# Editing a minibinder against 4-alpha-L-fucosyltransferase

The target was 4-alpha-L-fucosyltransferase from Enterobacterales.

Target sequence, possibly a single domain of the enzyme: MSTVHICPLDKFIPSFIEFVNEKFDPYEHTFWVYGDKVRFALPPADNVHYLGADLFGNVKPTLKLMKAIQRHDRVILHSFHGIKMALLLLLTPWVLKKCYWFIWGGDLYQYQIGKRNFKWRLTELLRRLAIKRIGNFVTYIKGDYELAKKWYGCAGQWHECLLYTSNVYKKNVIDERAAGEDGKTTILLGNSADPTNNHFSAFDILETYKNENIELVVPLSYGNKRYAAEVVAEGTRRFGEKFVPLTDFMPFQHYLTLLGKVDIAVFNHHRQQAMGNTISLLGLKKTVFLNPGTTQWDFFQEKDIQVLDLQTFSLRSLSAAEKHDNEQKIEAYFSAENLTAQLKAVFTS

Starting binder: MSEEERERYREERFEIWEELLEQLNYLLDLIEEYDDDDDDDGNEETRRRFRREFKENLEKFKRLFRRFIELMIREFAEDDDDDDDDDD

Predicted structure:
């Protein structure tokens, strides 16, 4: 069965293409890629086509794409964001039934958090027309599929799938050291300098414990620089020397060493976000606090993976047995084997 | 369909698509200008220009869009040769 992939370039797209070409038949897949190929190198493969810096960047490649999506059995949309993708799909509306929307998160949640200007209103109008007729919705977070149904009135089939190799938990050999070596509790707060981390309301919760023997480590090296500065100022004011902002780039291995020292992680997002960080910390047998009432919270409940309610926060840690149980479940579900099986189910559906 | 007729449809399709992209980019530029002005002190002349130009160009875009869909439906309802030319 033949599949066309429409891919905006991102850091995980080249590895996805390599994974599919390694684990599946490359003659059954073609990848139509757009974006900054200097920043994200395209895999050298005969089944990879470059559309340009933008979806409609080149006239002739786009016409070839339109022909390809008619002729193939399946069309995979790697995210669905902008007006141009919506117009492409609305130019070929009979293709929508064989489309598979690989939901990234941000493309879904722009319904809720998008800036309500004219561009957003037009984009959402066009996207809604297409989404109502898309036949297939692909995500491992069932709650996000249910939100797509609620927000856009779609009736397509849900497919449980990890999507990308970046969602595979890779067990790293890290020296696990006893938490609280000097009675200190190391708390990780958030994953970036994105305002959706809601650092300030998290400070309100954590400030109750500022006189305890704690260290508050706050990753701020990626995201909005202005917001990061505001977080540093307020964190320093409230927590003093216990506040440890991470504003500089850190090599991945150093970051893993830091995660090894963490006792408690707090992610104060109000939608599914930071899943990669959460999965990594759970696999490292760490205690993670999340907000209930989010699709990621519901996901962990459905998988019987222990995460704690941030709204009743305390310096509580999970038991060794609970941490071990979490580790085993993370390793089993977020595995390359499960990803391969799930993609096979999608590619044969 | 004759080979000559098929070639005419391909040429029209390419020309319509090119003009669609030009009109789309123009409309998107108007939208960005409108959104920027709406966030700042509003300029009434800019808003009037937006309403006039957007309406005019949207009608042109709709006609092109409809014609392009007609050409695509006709082409995909018939067998056509693969275009293997990668000389973009």
């Amino acid at each position: 069965m033949s599949t066309v992939h429409i891919c905006p370039l991102d850091k995980f797209i080249p590895s996805f293409i390599e994974f599919v070409n390694e684990k599946f038949d490359p003659y059954e897949h073609t990848f139509w890629v757009y974006g900054d190929k200097v920043r994200f190198a395209l895999p050298p493969a005969d089944n990879v086509h470059y559309l340009g810096a933008d979806l409609f960047g080149n006239v002739k490649p786009t016409l070839k794409l339109m022909k390809a999506i008619q002729r193939h059995d399946r069309v995979i949309l790697h995210s669905f964001h902008g007006i141009k993708m919506a117009l492409l799909l609305l130019l070929t509306p009979w293709v929508l039934k064989k489309c598979y929307w690989f939901i990234w998160g941000g493309d879904l949640y722009q319904y809720q958090i998008g800036k309500r200007n004219f561009k957003w209103r037009l984009t959402e109008l066009l996207r809604r027309l297409a989404i109502k007729r898309i036949g297939n919705f692909v995500t491992y977070i069932k709650g996000d599929y249910e939100l797509a149904k609620k927000w856009y009135g779609c009736a397509g089939q849900w497919h449980e799938c990890l999507l990308y190799t970046s969602n595979v938990y890779k067990k790293n050999v890290i020296d696990e050291r006893a938490a609280g070596e000097d009675g200190k509790t190391t708390i990780l707060l958030g994953n970036s300098a994105d305002p959706t981390n809601n650092h300030f309301s998290a400070f309100d919760i954590l400030e109750t414990y500022k006189n305890e023997n704690i260290e508050l480590v706050v990753p701020l090296s990626y995201g909005n620089k202005r917001y990061a500065a505001e977080v540093v100022a307020e964190g320093t004011r409230r927590f003093g020397e216990k506040f440890v902002p991470l504003t500089d780039f850190m090599p991945f291995q150093h970051y893993l060493t830091l995660l090894g020292k963490v006792d408690i992680a707090v992610f104060n997002h109000h939608r599914q976000q930071a899943m990669g960080n959460t999965i990594s910390l759970l696999g490292l047998k760490k205690t993670v606090f999340l907000n209930p009432g989010t699709t990621q919270w519901d996901f962990f409940q459905e998988k019987d993976i222990q995460v704690l309610d941030l709204q009743t926060f305390s310096l509580r840690s999970l038991s060794a047995a609970e941490k071990h149980d979490n580790e085993q479940k993370i390793e089993a579900y977020f595995s390359a084997e499960n990803l391969t099986a799930q993609l096979k189910a999608v590619f044969t559906s | 369909m004759s080979e000559e007729e098929r070639e005419r449809y391909r040429e029209e399709r390419f020309e319509i698509w090119e003009e669609l992209l030009e009109q789309l980019n123009y409309l998107l530029d108007l939208i960005e200008e409108y959104d920027d002005d709406d966030d700042d002190d509003g300029n009434e002349e800019t808003r009037r220009r937006f309403r006039r130009e957007f309406k005019e160009n949207l009608e042109k875009f709709k006609r092109l869009f409809r014609r392009f869909i007609e050409l695509m439906i006709r082409e995909f309802a018939e067998d056509d040769d693969d275009d293997d030319d990668d000389d973009d």

All structures and binding effects here were computed rather than measured, and could be mistaken.

## D35N and F68G

Together, D35N and F68G were expected to weaken binding. On the binder's first helix, Asp35 had hydrogen-bonded to target Asn117 and the backbone of Phe118 and Lys119, all of which asparagine only grazed. On its second helix, Phe68 had rested against target Leu63, Met66 and Leu91, and glycine had no side chain to fill that space. Binder Trp17 also lost part of its footing. Either edit could have been responsible, and neither was kept.

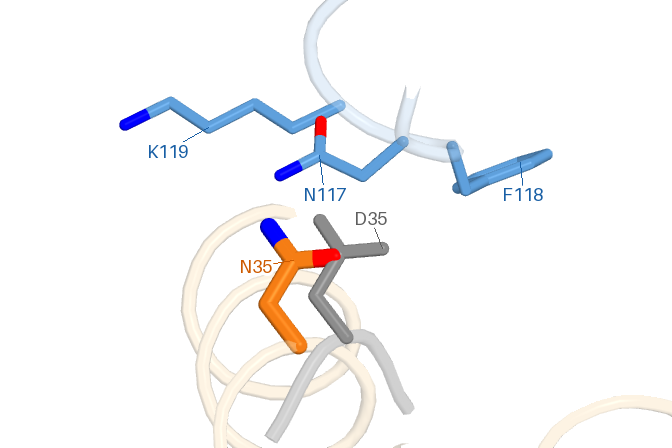
D35N, with the old side chain in gray, the new one in orange, and target Asn117, Phe118 and Lys119 in blue. Only one of the repeated predictions is pictured each time, with dashes for its possible hydrogen bonds; only those that persist from model to model count as bonds in the text.

## Y34V and D82Q

With the starting design as the baseline, Y34V and D82Q lowered predicted affinity. Binder Tyr34, on the first helix, had leaned on target Phe118, a contact the shorter valine did not maintain. In the binder's tail, glutamine gave up Asp82's faint contact with target Lys67 and Arg71. Binder Phe68 also slipped off target Leu91. The lost aromatic pairing was a plausible cause, though this mutant did not isolate it.

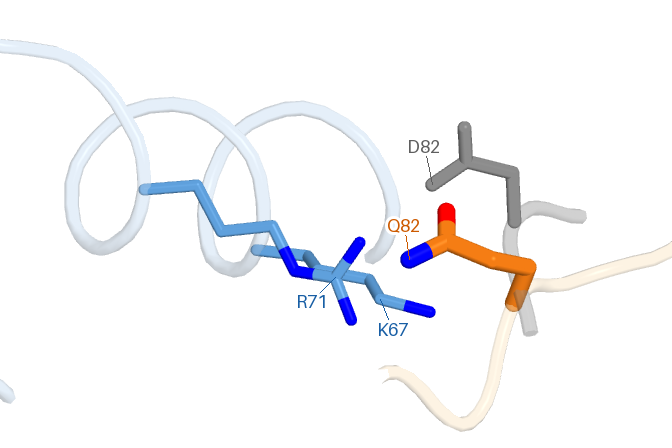
D82Q beside target Lys67 and Arg71.

## I31L and D82Q

Swapping in I31L and D82Q gave a far weaker predicted binder. First-helix Ile31 had sat against target Phe118 and Lys119, while binder Asp82 had only brushed the target. Leucine matches isoleucine in size but branches differently, which can matter in a snug site. The mutant could not be placed reliably on the target, however, so there were no new contacts to explain the drop.

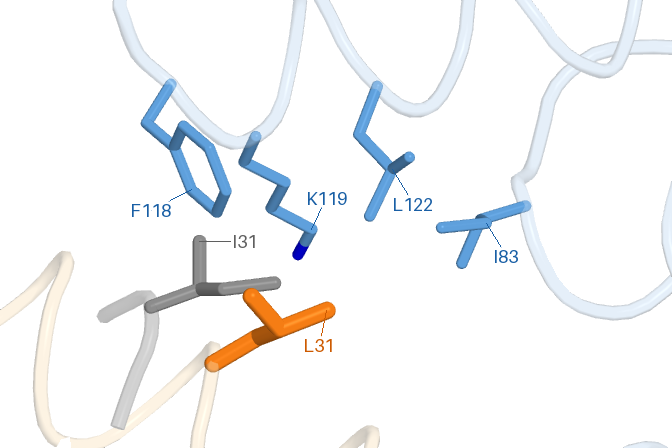
I31L with target Ile83, Phe118, Lys119 and Leu122.

## E18Y and E75H

E18Y and E75H were expected to weaken binding sharply. Binder Glu18, on the first helix, had skimmed target Val59, and binder Glu75, on the second, had skimmed target Lys67. Both edits replaced a flexible, negatively charged side chain with a ring. No trustworthy bound structure emerged, and such light original contacts did not explain so large a loss.

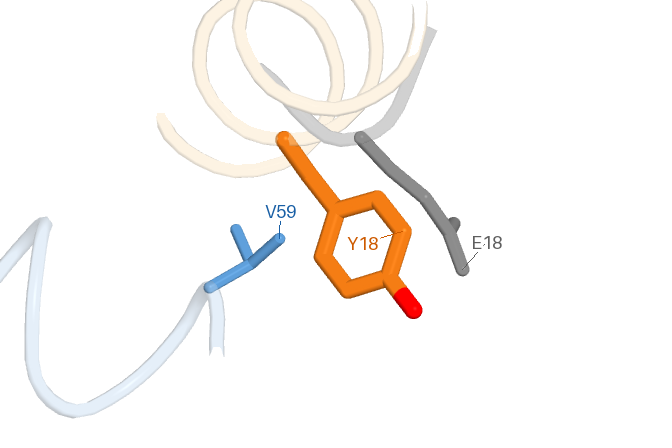
E18Y next to target Val59.

## F65V and D83K

F65V and D83K kept predicted affinity at about the baseline, and were not carried forward. Second-helix Phe65 had covered target Leu90 and Leu91, whereas valine just reached Leu91. In the binder's tail, lysine lost Asp83's marginal contact with target Lys67. Meanwhile, binder Phe14 picked up target Lys60. The ring at position 65 seemed dispensable here, unless the other changes had offset its removal.

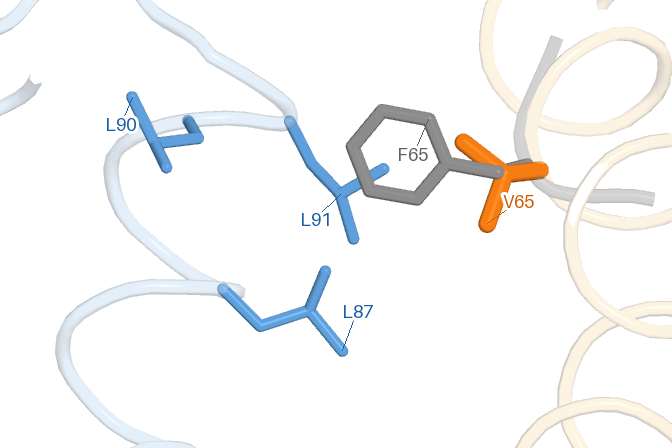
F65V with target Leu87, Leu90 and Leu91.

## R13M

With R13M swapped in, the binder ended up far weaker in the prediction. First-helix Arg13 had lain against target Leu63. Methionine might seem a natural partner for leucine, yet the mutant had no dependable placement on the target. Arginine's length or charged tip may have mattered in a way that this contact did not reveal.

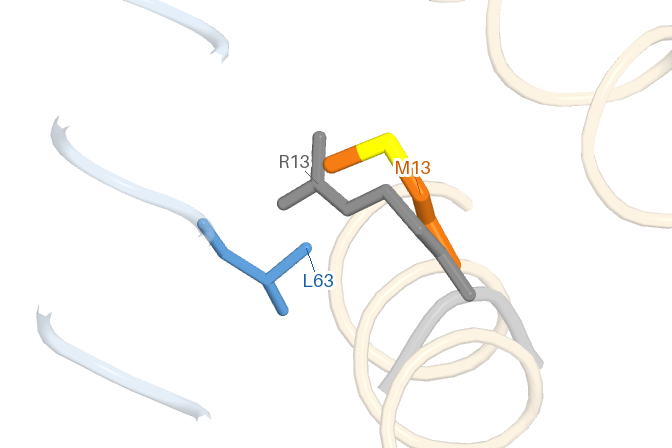
R13M beside target Leu63.

## Y34T

Y34T was expected to weaken binding greatly. Small, polar threonine replaced the binder ring that had met target Phe118, and the bound arrangement became uncertain. This single edit agreed with the earlier mutant containing Y34V, suggesting that the position needed a large side chain to reach its aromatic partner.

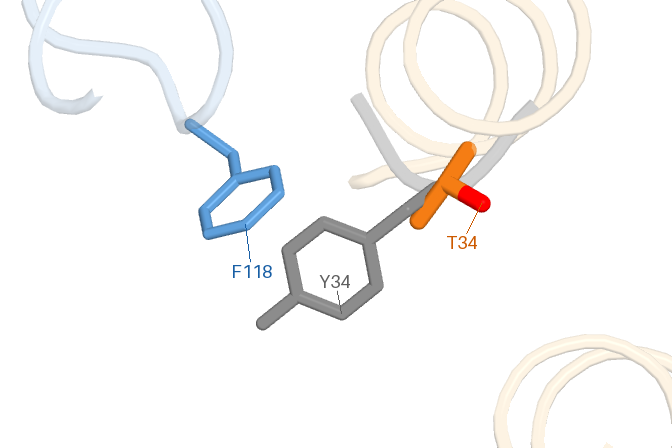
Y34T next to target Phe118.

## M72L

Against the baseline, still the starting design, M72L lowered computed affinity. Second-helix Met72 had nestled against target Met66 and Thr92, but leucine made no lasting contact. Binder Phe68 also lost target Leu91. New contacts from binder Phe14 to target Lys60, and from binder Asp88 to target Lys64 through a salt bridge, apparently did not compensate.

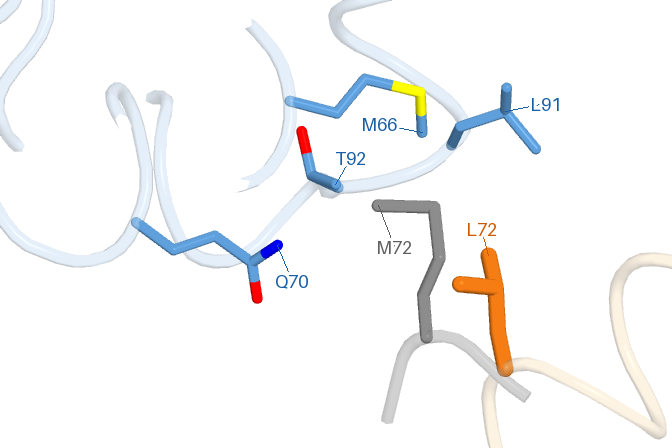
M72L among target Met66, Gln70, Leu91 and Thr92.

## M72S and D80A

Swapping in M72S and D80A left modelled binding much like the baseline's, so neither was kept. Serine lost the methionine's contacts, just as leucine had, while position 80, at the end of the binder's second helix, engaged the target with neither side chain. Missing contacts alone therefore seemed not to explain M72L. Perhaps branched leucine disturbed its neighbors where little serine did not, or D80A masked a cost.

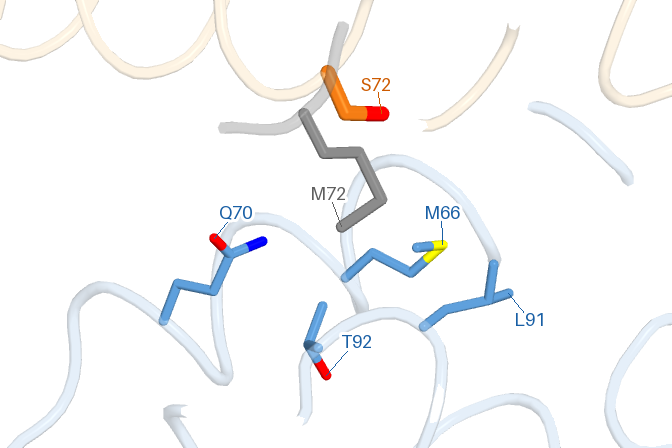
M72S among target Met66, Gln70, Leu91 and Thr92.

## E3R and D80N

E3R and D80N were expected to improve binding, and this mutant became the baseline. Neither position 3, early in the binder's first helix, nor position 80 held any persistent contact with the target before or after, so contacts did not explain the gain. Both edits made a very acidic binder less negative, and an indirect effect through charge or helix stability was possible.

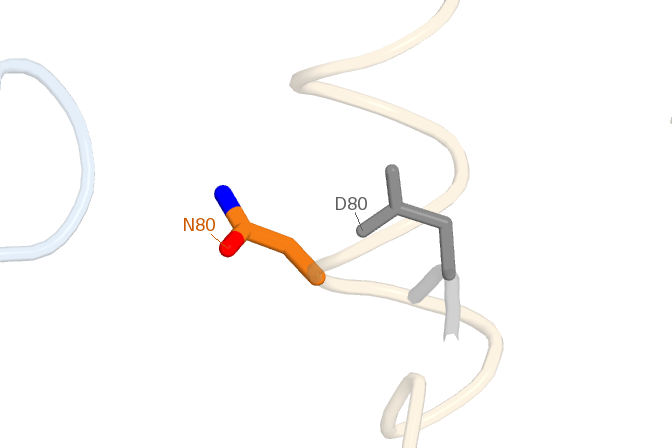
D80N, with the old binder overlaid on the new pose and no target residue near enough to draw.

## E18I

Relative to the new baseline, E18I cut predicted affinity steeply. Binder Glu18 had by now settled against target Val59. Isoleucine looked like a reasonable hydrophobic match, but the mutant yielded no convincing complex. Together with the mutant containing E18Y, this suggested that the position preferred glutamate's charge or flexibility to hydrophobic bulk.

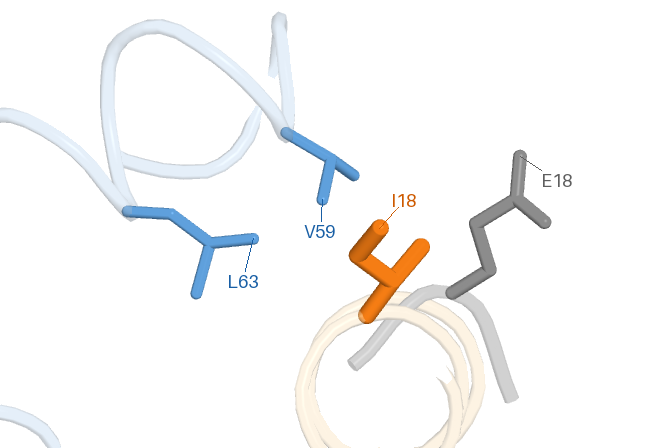
E18I with target Val59 and Leu63.

## L24F

Putting in L24F produced a stronger predicted binder, which became the baseline. Midway along the first helix, Leu24 had touched target Phe56 and Leu87. Phenylalanine kept both and reached target Ile83 and Lys84 as well, so its broad ring probably filled this largely hydrophobic patch more fully. Elsewhere, binder Phe65 gained target Leu87, while binder Arg13 came close to the similarly charged target Lys67.

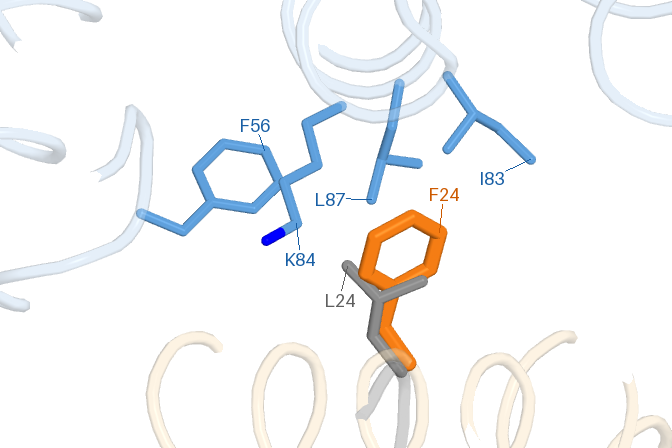
L24F with target Phe56, Ile83, Lys84 and Leu87.

## L20K and E75R

L20K and E75R were expected to weaken binding severely. In the baseline, first-helix Leu20 lay against target Leu91, and binder Glu75 formed a salt bridge with target Lys67. One edit put a charge at a hydrophobic contact, and the other reversed the charge facing a lysine. Either could have done the damage, but the mutant's structure was too uncertain to tell.

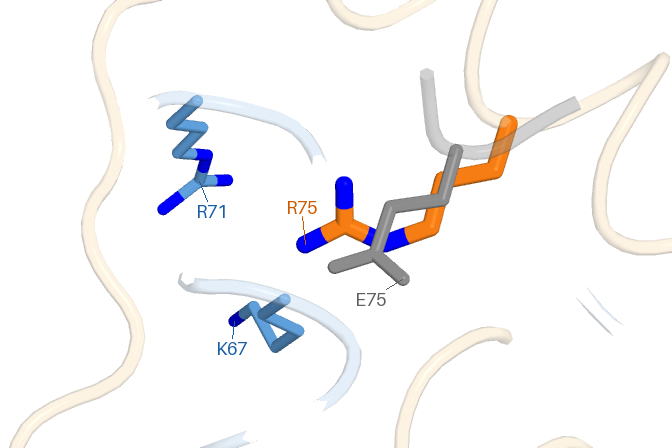
E75R near target Lys67 and Arg71, with the mutant overlaid on the earlier design's pose.

## I31V and F65Y

Compared with the baseline, I31V and F65Y raised predicted affinity, and both were carried forward. Binder Val31 still met target Phe118 and Lys119, preserving isoleucine's branch near the backbone, which the earlier leucine lacked. Binder Tyr65 gave up target Leu87 but stayed on Leu90 and Leu91, adding a hydrogen bond to the Leu90 backbone. Binder Glu18 lost touch with target Val59. Tyrosine's ability to pair a hydrophobic ring with a hydrogen bond offered an explanation, though neither edit was tested alone.

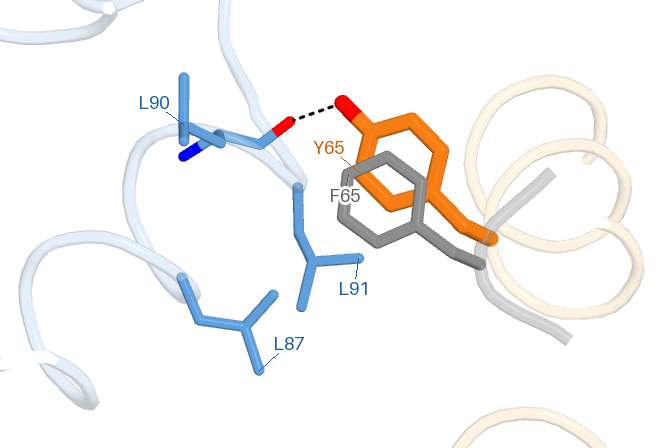
F65Y with target Leu87, Leu90 and Leu91.

## Y26R

Once Y26R was swapped in, the binder ended up much weaker in the model. Neither tyrosine nor arginine at this first-helix position consistently touched the target. Elsewhere, binder Glu18 regained target Val59, and binder Arg10 approached target Lys67, bringing positive charges together. That repulsion, or a change in the binder's own fold, may have contributed, but the contacts left the size of the loss unexplained.

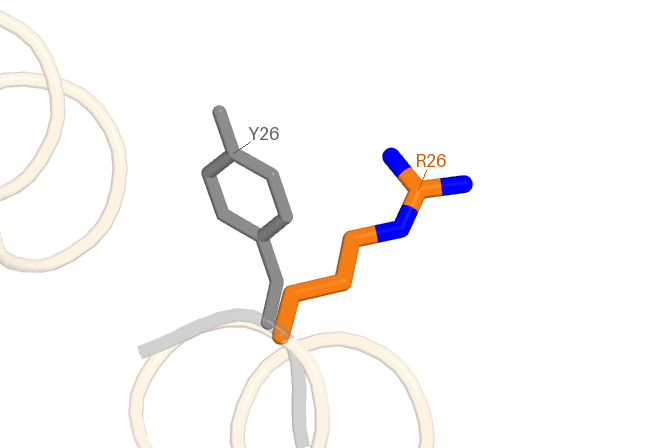
Y26R, with no target residue close enough to show.

## R13I and E32D

R13I and E32D were expected to weaken binding, and the baseline stood. Binder Ile13 kept the contact with target Leu63 and removed the positive charge near target Lys67. Further along the first helix, the shorter Asp32 retained Glu32's salt bridge to target Lys119. Binder Glu18 and Met72 even gained contacts, with target Val59 and Lys67 respectively. None of this accounted for the decline, although it echoed R13M, another hydrophobic replacement for the arginine.

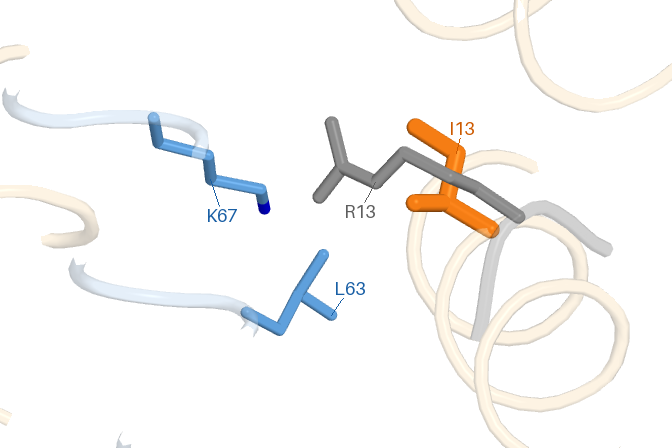
R13I beside target Leu63 and Lys67.

## The design with E3R, L24F, I31V, F65Y and D80N

The best design overall carried these five edits and was predicted to bind far better than the starting one, with a confidently modelled interface.

Final binder: MSREERERYREERFEIWEELLEQFNYLLDLVEEYDDDDDDDGNEETRRRFRREFKENLEKFKRLYRRFIELMIREFAEDNDDDDDDDD

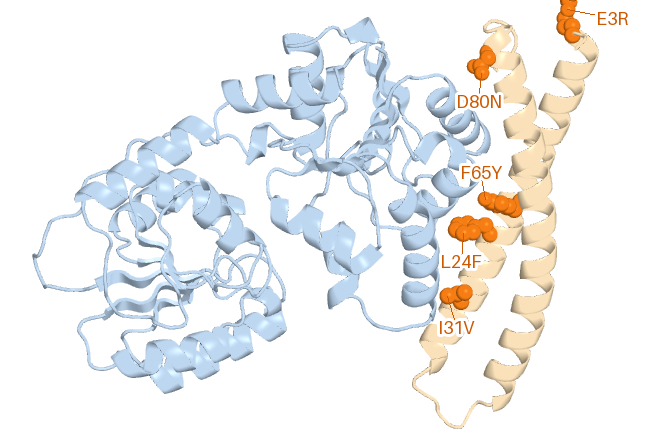
The final complex, with the target in pale blue, the binder in pale orange, and side chains that differ from the start as orange spheres.

## What this target wants from a binder

The predictions favored a broad hydrophobic face, rich in aromatic rings, spread across both helices. On the binder's first helix, Phe14, Trp17 and Leu21 gathered around target Val59, while phenylalanine did better than leucine at position 24, spanning target Phe56, Ile83, Lys84 and Leu87. On the second helix, Phe68, Ile69, Met72 and Ile73 covered the area around target Met66, Leu91 and Trp94. Tyrosine at binder position 65 added a backbone hydrogen bond, though its benefit was seen only alongside I31V.

Around target Phe118, the favored binder had valine at 31, a large aromatic side chain at 34, and the rings of Phe50 and Phe54. Acidic residues supplied polar contacts, with binder Asp35 bonding to the target backbone, and Glu32 and Glu75 pairing with target Lys119 and Lys67 respectively.

The predictions argued against shrinking binder Tyr34, making Arg13 or Glu18 hydrophobic, and placing leucine at 72 or arginine at 26. Paired edits also cast doubt on leucine at 31, asparagine at 35, glycine at 68, and positive charges at 20 or 75. Finally, they favored keeping binder Tyr26 and the combination of Arg3 and Asn80, even though none of these held onto the target directly.